# Fitting a nanobody to a phosphohistidine phosphatase

How can one binder satisfy a surface where charged side chains sit beside tyrosine rings and a methionine? Covering nonpolar groups is generally favorable, but a charge stripped of water needs a new partner. This site on the pig 14 kDa phosphohistidine phosphatase presents both tasks.

Target: AAAADLAQIPDVDIDSDGVFKYVLIRVHAVSPPGTPAGESKEIVRGYKWAEYHADIYDKVSGEMQKKGIDCECLGGGRISHQSQDKKIHVYGYSMGYGRAQHSISTEKIKARYPDYSVTWADDGY

Starting nanobody: AVQLQASGGGFVQPGGSLRLSCAASGFTFSRTEMGWFRQAPGKEREFVSAILARNGRTYYADSVKGRFTISRDNSKNTVYLQMNSLRAEDTATYYCAAEKPTKDDPYDDDFYWGQGTQVTVSS

Predicted starting complex, target first:
């Protein structure tokens, strides 16, 4: 079968307001046996309902598996989304998964929210 | 108020063992991700180990895998770090940490921190 169509997976799905945990996930289209590895991309997922980074990753990876898409968690952090000010700040660390490369997450978020001020920080824990 | 009281450090010869404890209060321990970090003089604080609350999944820095074991006891609000096969490079102040719940304040630190306990590995 053909590799799964990654274009139908949103690059960014985050809640619209508040401070919440997020993860950066690499999704892989599964390739037929004996062929080169399929395409991949990074996606950003963050939700206020999540108490743990693993809650987000488990939900998203379970949904992707049903579509024939493999996942790898690349780390986590937090997102501050202030929609009234059109500001998003990406920072922090997942104790279990480590710090996501927030510059990648920010690039994705800027593409989704082109009129926002999107910033990130790597300092400390 | 949140308190994290690390203890169990001390002087030990290479190859020896120590067990660190971190007694916690001021938050719902059974729902909180806990971890250990360490800092040697003149170096940045580094991750050592973490244990998740719900599923108990554990994580280790590569430098300690196979030698250190993290565990928790929810009835005592305590997280532990069993350190075996200690090496001189393990010498550091060890800090326990608790991951904060999600909040609406972007200026909060990600973790609560304890005061630390000194581990010295020397012949």

All structures and outcomes here are computed predictions, unverified by measurement. Each variant is compared with the baseline, the best design so far. Numbering is sequential along each chain, not an antibody scheme. Residues belong to the binder unless marked as the target's.

## 1. Three swaps in CDR3

The variant is p.Thr102Ser, p.Lys103Arg and p.Pro106Thr. Predicted verdict: neutral. Positions 102 and 103 still only graze the target. Position 106 trades packing against target Val19 for a backbone hydrogen bond to target Tyr91, perhaps an even exchange. The starting design remains the baseline.

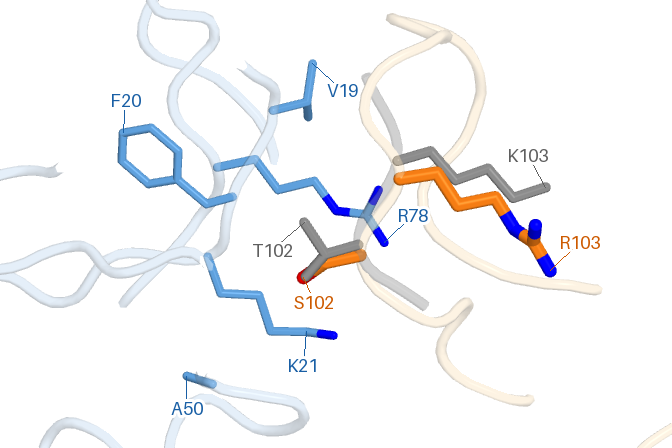
Swaps p.Thr102Ser and p.Lys103Arg, with old side chains gray, new ones orange, and target Val19, Phe20, Lys21, Ala50 and Arg78 blue. Only one of the repeated predictions is pictured each time, with dashes for its possible hydrogen bonds; some don't hold up in repeat predictions, and the text doesn't count them.

## 2. Nonpolar swaps in CDR1 and CDR3

Carrying p.Met34Leu and p.Phe111Ile, the binder forms a modelled interaction that is probably weaker than the baseline's. Position 34 stays marginal, while Ile111 keeps the ring's partners, target Tyr93, Met95 and Tyr125. Binder Ala50 loses contact with target Met95, but neither swap can be singled out.

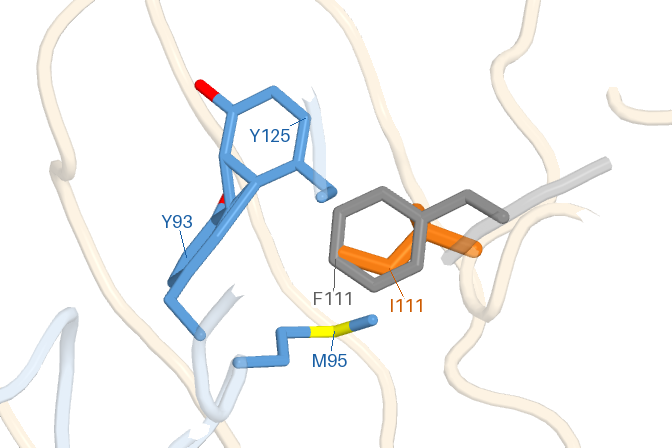
Swap p.Phe111Ile beside target Tyr93, Met95 and Tyr125.

## 3. Histidine in CDR1

According to the prediction, the p.Arg31His variant probably binds worse than the baseline. Histidine keeps the backbone hydrogen bond to target Tyr52 and adds packing there. Being shorter and mostly uncharged, it gives up arginine's salt bridge to target Glu51, a plausible cost.

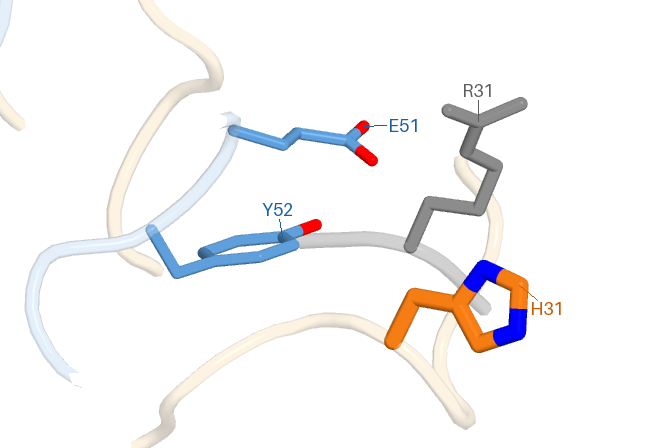
Swap p.Arg31His beside target Glu51 and Tyr52.

## 4. A shorter acid in CDR1

Under p.Glu33Asp, the predicted interface probably becomes weaker. Glu33 lies against target Tyr52 and Met95, whereas aspartate reaches only the methionine. The charge is unchanged, so the extra methylene seems useful.

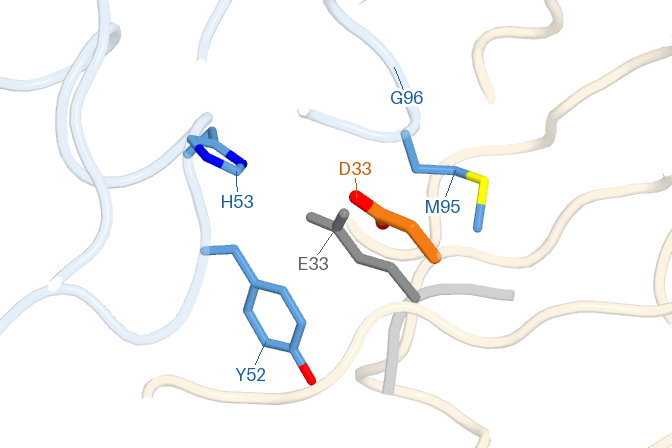
Swap p.Glu33Asp with target Tyr52, His53, Met95 and Gly96.

## 5. Small hydroxyls in CDR3

With p.Pro106Thr and p.Tyr107Ser, binding is expected to stay level with the baseline. Position 106 lets go of target Val19, and 107 has no lasting contact either way. Glu99 loses hydrogen bonds, possibly offset by a new salt bridge from Arg57 to target Asp58.

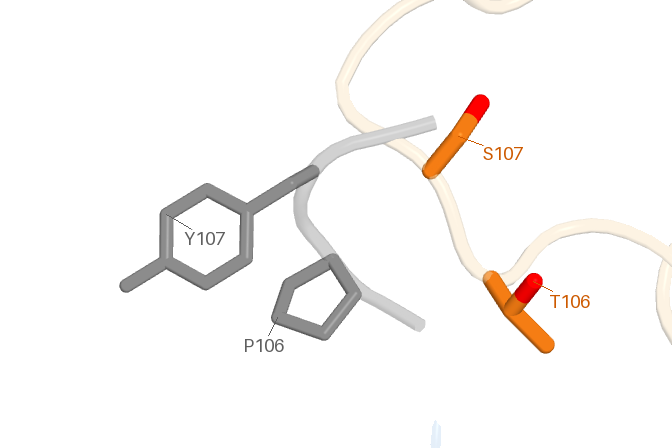
Swaps p.Pro106Thr and p.Tyr107Ser, with the old binder overlaid on the new pose and no target residue close enough to draw.

## 6. Glutamine in CDR1

The swap is p.Arg31Gln. Predicted verdict: loss. The backbone bond to target Tyr52 survives, but a neutral amide cannot form the salt bridge to target Glu51. As with histidine, the result suggests that this baseline benefits from a positive charge here.

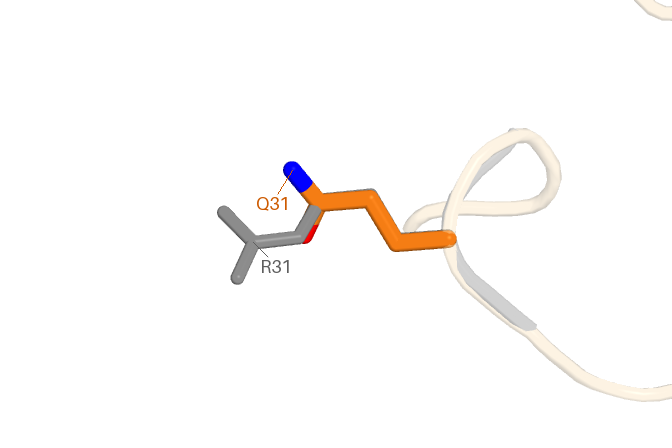
Swap p.Arg31Gln, with the old binder overlaid on the new pose and no target residue in range.

## 7. Larger residues in CDR2 and CDR3

Carrying p.Ala53Trp and p.Pro101Gln, the binder forms a weaker predicted interaction than the baseline. Both positions, previously little engaged, now reach target Tyr52, tryptophan by packing and glutamine by hydrogen bonding. However, the binder shifts and Arg31 loses its salt bridge, so new contacts may come at the expense of existing ones.

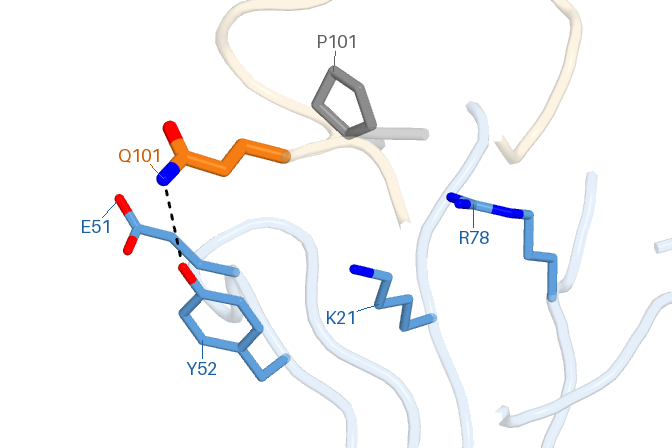
Swap p.Pro101Gln with target Lys21, Glu51, Tyr52 and Arg78.

## 8. A larger ring in CDR3

According to the prediction, the p.Phe111Trp variant binds far worse than the baseline. Phe111 rests against target Tyr93, Met95 and Tyr125. With tryptophan the binder cannot be placed reliably, so there are no new contacts to interpret. The indole may simply be too bulky.

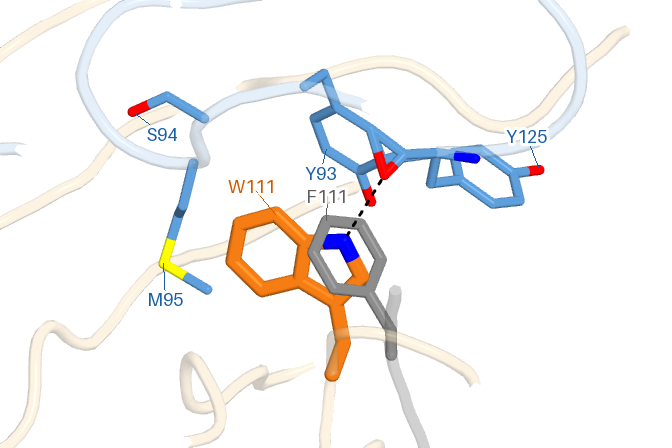
Swap p.Phe111Trp with target Tyr93, Ser94, Met95 and Tyr125.

## 9. Replacing CDR3 aromatics

Under p.Tyr107Asp and p.Phe111Ile, the modelled interface becomes neither stronger nor weaker. Position 107 remains unengaged. Ile111 keeps target Met95 and Tyr125 but releases target Tyr93, which framework Phe37 picks up. Neighbors may thus compensate for a smaller nonpolar residue.

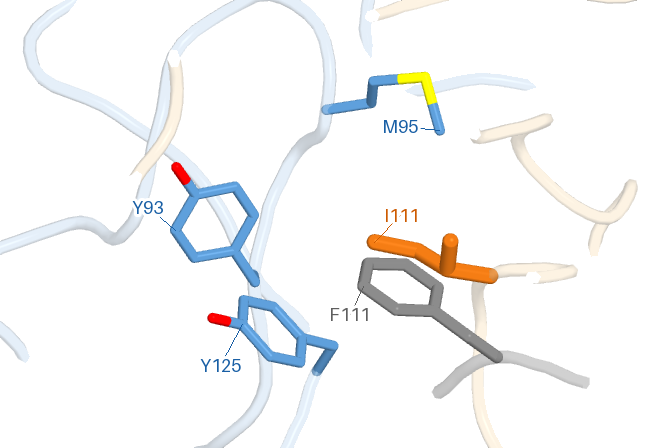
Swap p.Phe111Ile among target Tyr93, Met95 and Tyr125.

## 10. Nonpolar residues in mid-CDR3

With p.Asp104Met and p.Pro106Ile, binding is expected to match the baseline. Asp104's hydrogen bond and Pro106's packing, both with target Val19, disappear, and neither replacement finds a stable partner. Those contacts appear dispensable, or are balanced by gains such as Phe47 meeting target Tyr93.

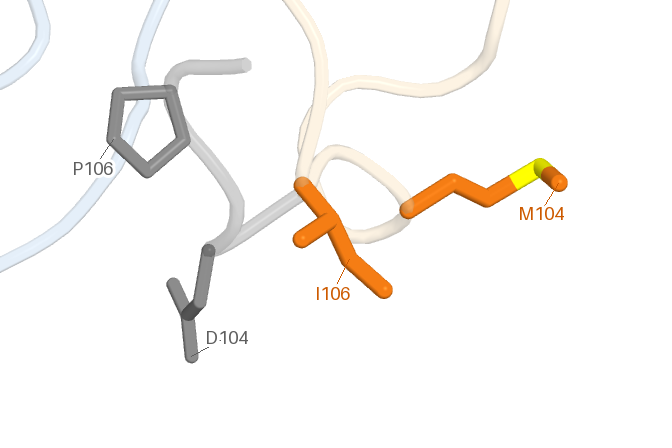
Swaps p.Asp104Met and p.Pro106Ile, with the old binder overlaid on the new pose and no target residue in range.

## 11. One methyl group in CDR3

The swap is p.Thr102Ser, alone. Predicted verdict: gain. Threonine only brushes the target, but serine packs against target Lys21 and Glu51 and hydrogen-bonds to the latter, backbone to backbone. Glu99 also gains a salt bridge to target Lys21. Removing the methyl may let the loop settle closer, a benefit apparently masked by the companion swaps in variant 1. This becomes the baseline.

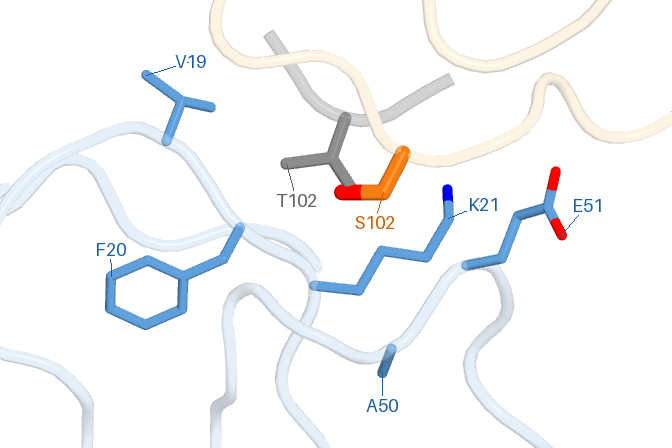
Swap p.Thr102Ser with target Val19, Phe20, Lys21, Ala50 and Glu51.

## 12. Aromatics and valine in CDR2 and CDR3

Carrying p.Arg57Tyr, p.Pro101Val and p.Phe111Trp, the binder forms a far weaker computed interaction than the baseline. Position 57 stays unengaged, and Val101 keeps target Glu51 but loses target Tyr52. Trp111 leaves target Tyr93 and Ser94 for target Tyr125 as the binder shifts. Variant 8 makes tryptophan the leading suspect.

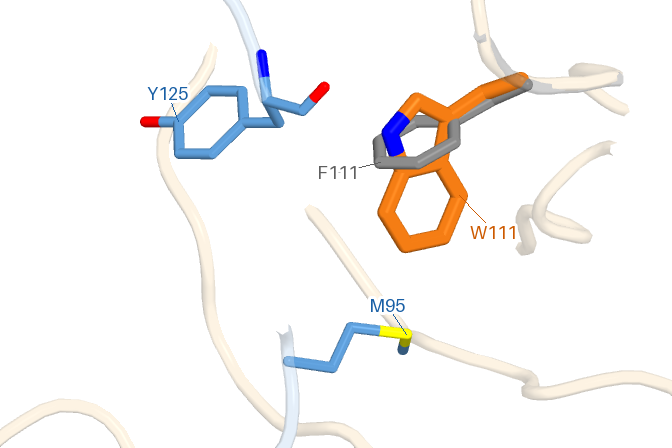
Swap p.Phe111Trp near target Met95 and Tyr125, with the old binder overlaid on the new pose.

## 13. A swap in each loop

According to the prediction, the variant with p.Thr32Ser, p.Leu52Trp and p.Pro101Ser binds worse than the baseline. Position 32 stays peripheral, Trp52 packs against target Gly96 and Tyr97, which leucine only skims, and Ser101 hydrogen-bonds to target Glu51. Meanwhile, Asp104 and Asp108 lose bonds to target Val19 and Arg78, respectively. The contacts do not identify a culprit.

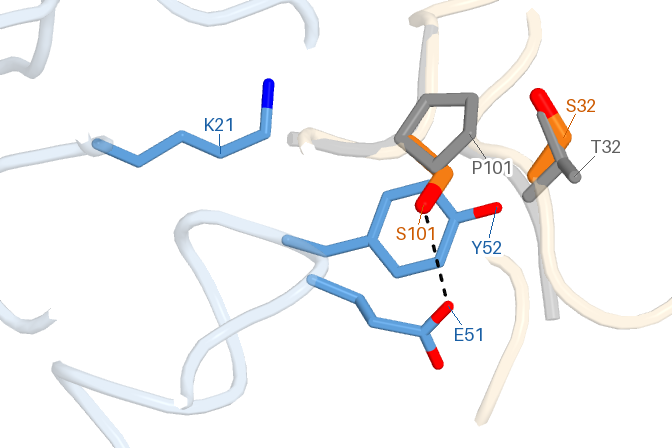
Swaps p.Pro101Ser and p.Thr32Ser with target Lys21, Glu51 and Tyr52.

## 14. CDR2 bulk and CDR3 flexibility

Under p.Leu52Trp, p.Lys100Pro and p.Asp108Gly, the predicted interface becomes stronger. Unlike leucine, Trp52 packs against target Ala54 and Tyr97 and hydrogen-bonds to the backbone of target Met95. Pro100 preserves the backbone bond to target Lys21, while that of position 108 moves from target Arg78 to target Tyr91. Rigid proline and flexible glycine may reshape the loop, but no swap is isolated. All three enter the baseline.

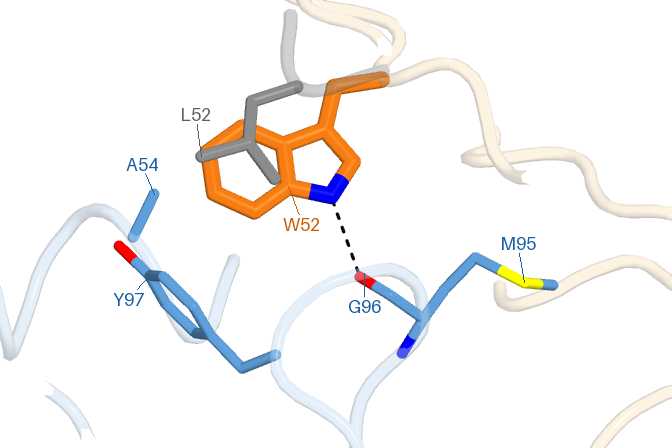
Swap p.Leu52Trp with target Ala54, Met95, Gly96 and Tyr97.

## 15. Two serines in CDR3

With p.Pro101Ser and p.Asp110Ser, binding is expected to increase over the baseline. Ser101 retains proline's packing against target Glu51 and Tyr52 and adds a hydrogen bond to that glutamate, which loses its salt bridge with Arg31. Position 110 remains marginal. The hydroxyl may offer the acid an alternative partner, though credit belongs to the pair. Both are carried forward.

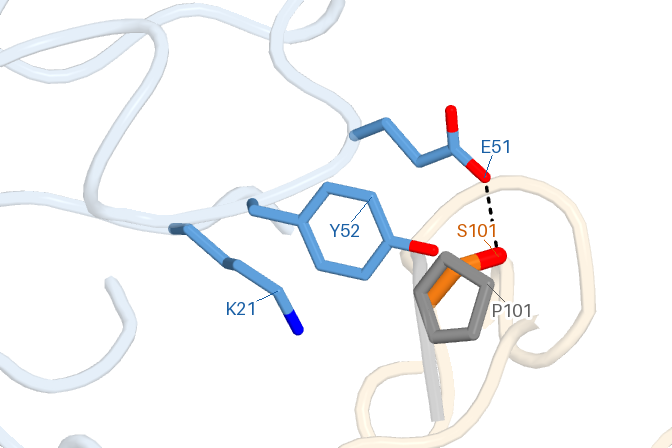
Swap p.Pro101Ser beside target Lys21, Glu51 and Tyr52.

## 16. Nonpolar residues in CDR1

The variant is p.Arg31Val with p.Gly35Met. Predicted verdict: a large loss. Val31 replaces the backbone bond to target Tyr52 with packing against target Tyr52 and Ala54. Met35 loses glycine's faint contact with target Met95, and the binder shifts. Added bulk at 35 could be responsible, but it is not tested alone.

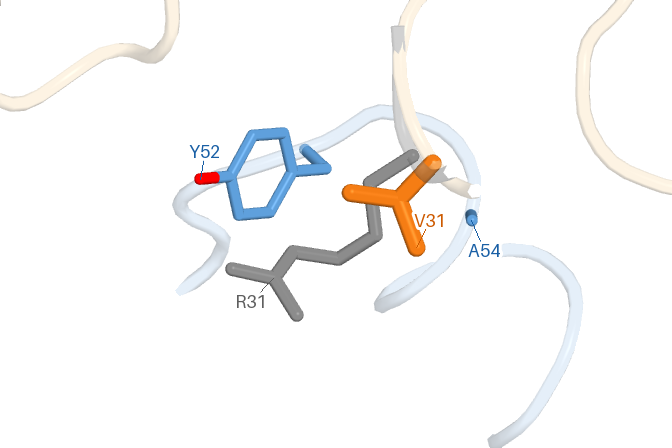
Swap p.Arg31Val near target Tyr52 and Ala54, with the old binder overlaid on the new pose.

## 17. Tyrosine in CDR3

Carrying p.Ser101Tyr, the binder forms a weaker modelled interaction than the baseline. Tyrosine still lies against target Glu51 but loses the hydrogen bond to it and the contact with target Tyr52. Pro100 and Ser102 also lose hydrogen bonds, suggesting that the ring displaces a close-fitting loop.

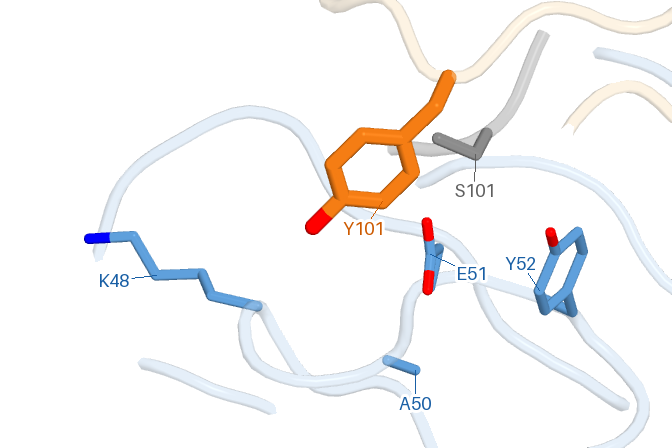
Swap p.Ser101Tyr with target Lys48, Ala50, Glu51 and Tyr52.

## 18. Aspartates in CDR1 and CDR3

According to the prediction, the variant with p.Glu33Asp and p.Gly108Asp binds worse than the baseline. Asp33 keeps glutamate's packing partners this time, but Asp108 forfeits glycine's backbone bonds to target Arg78 and Tyr91. This loop shape may need glycine's freedom, although variant 4 also casts doubt on Asp33.

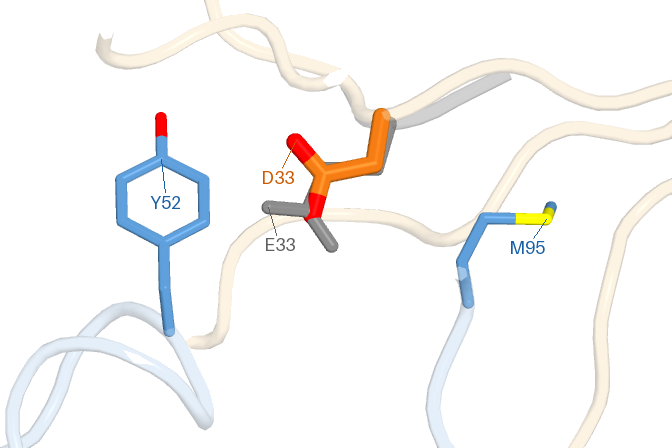
Swap p.Glu33Asp beside target Tyr52 and Met95.

## 19. The base of CDR3

Under p.Ala98Thr, the predicted interface becomes far weaker. Either residue only grazes target Met95, yet Glu33 loses that methionine and Phe37 loses target Tyr93 and Tyr125. The branched side chain may act indirectly, by disturbing the surrounding packing.

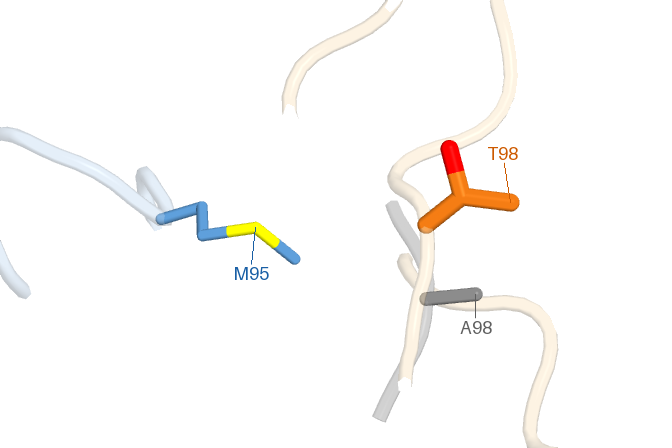
Swap p.Ala98Thr beside target Met95.

## What the target wants

The best design is variant 15, predicted to bind far better than the start, with a confidently modelled interface. It carries p.Leu52Trp, p.Lys100Pro, p.Pro101Ser, p.Thr102Ser, p.Asp108Gly and p.Asp110Ser.

Final nanobody: AVQLQASGGGFVQPGGSLRLSCAASGFTFSRTEMGWFRQAPGKEREFVSAIWARNGRTYYADSVKGRFTISRDNSKNTVYLQMNSLRAEDTATYYCAAEPSSKDDPYGDSFYWGQGTQVTVSS

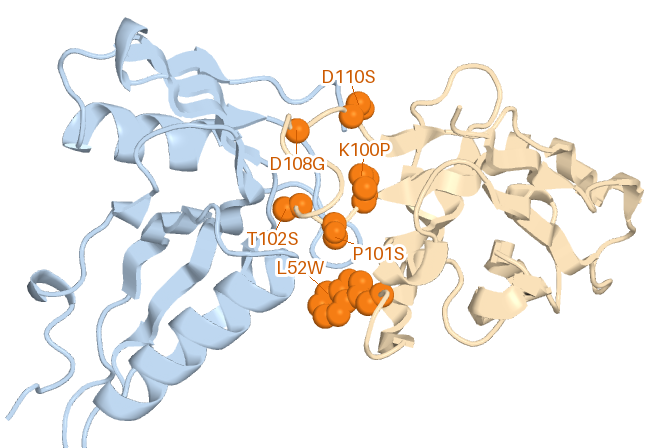
The final complex, with the target pale blue, the binder pale orange and side chains changed from the start as orange spheres.

The predictions favor aromatic cover for target Tyr93, Met95 and Tyr125, shared among Phe37, Phe111 and Trp113. Trp52 extends it to target Ala54 and Tyr97, though its benefit appears only in one combination. Glutamate is probably preferable to aspartate at 33.

On the polar side, they favor Glu99 opposite target Lys21, Arg54 opposite target Asp55, and small residues that bring CDR3 close: serines at 101 and 102 beside target Glu51, and glycine at 108 near target Arg78 and Tyr91. Of the retained swaps, only Ser102 shows a gain alone. Arginine remains preferred at 31, even though its salt bridge is absent from the final model.

The predictions disfavor extra bulk where the fit already seems close, particularly tryptophan at 111, threonine at 98 and tyrosine at 101.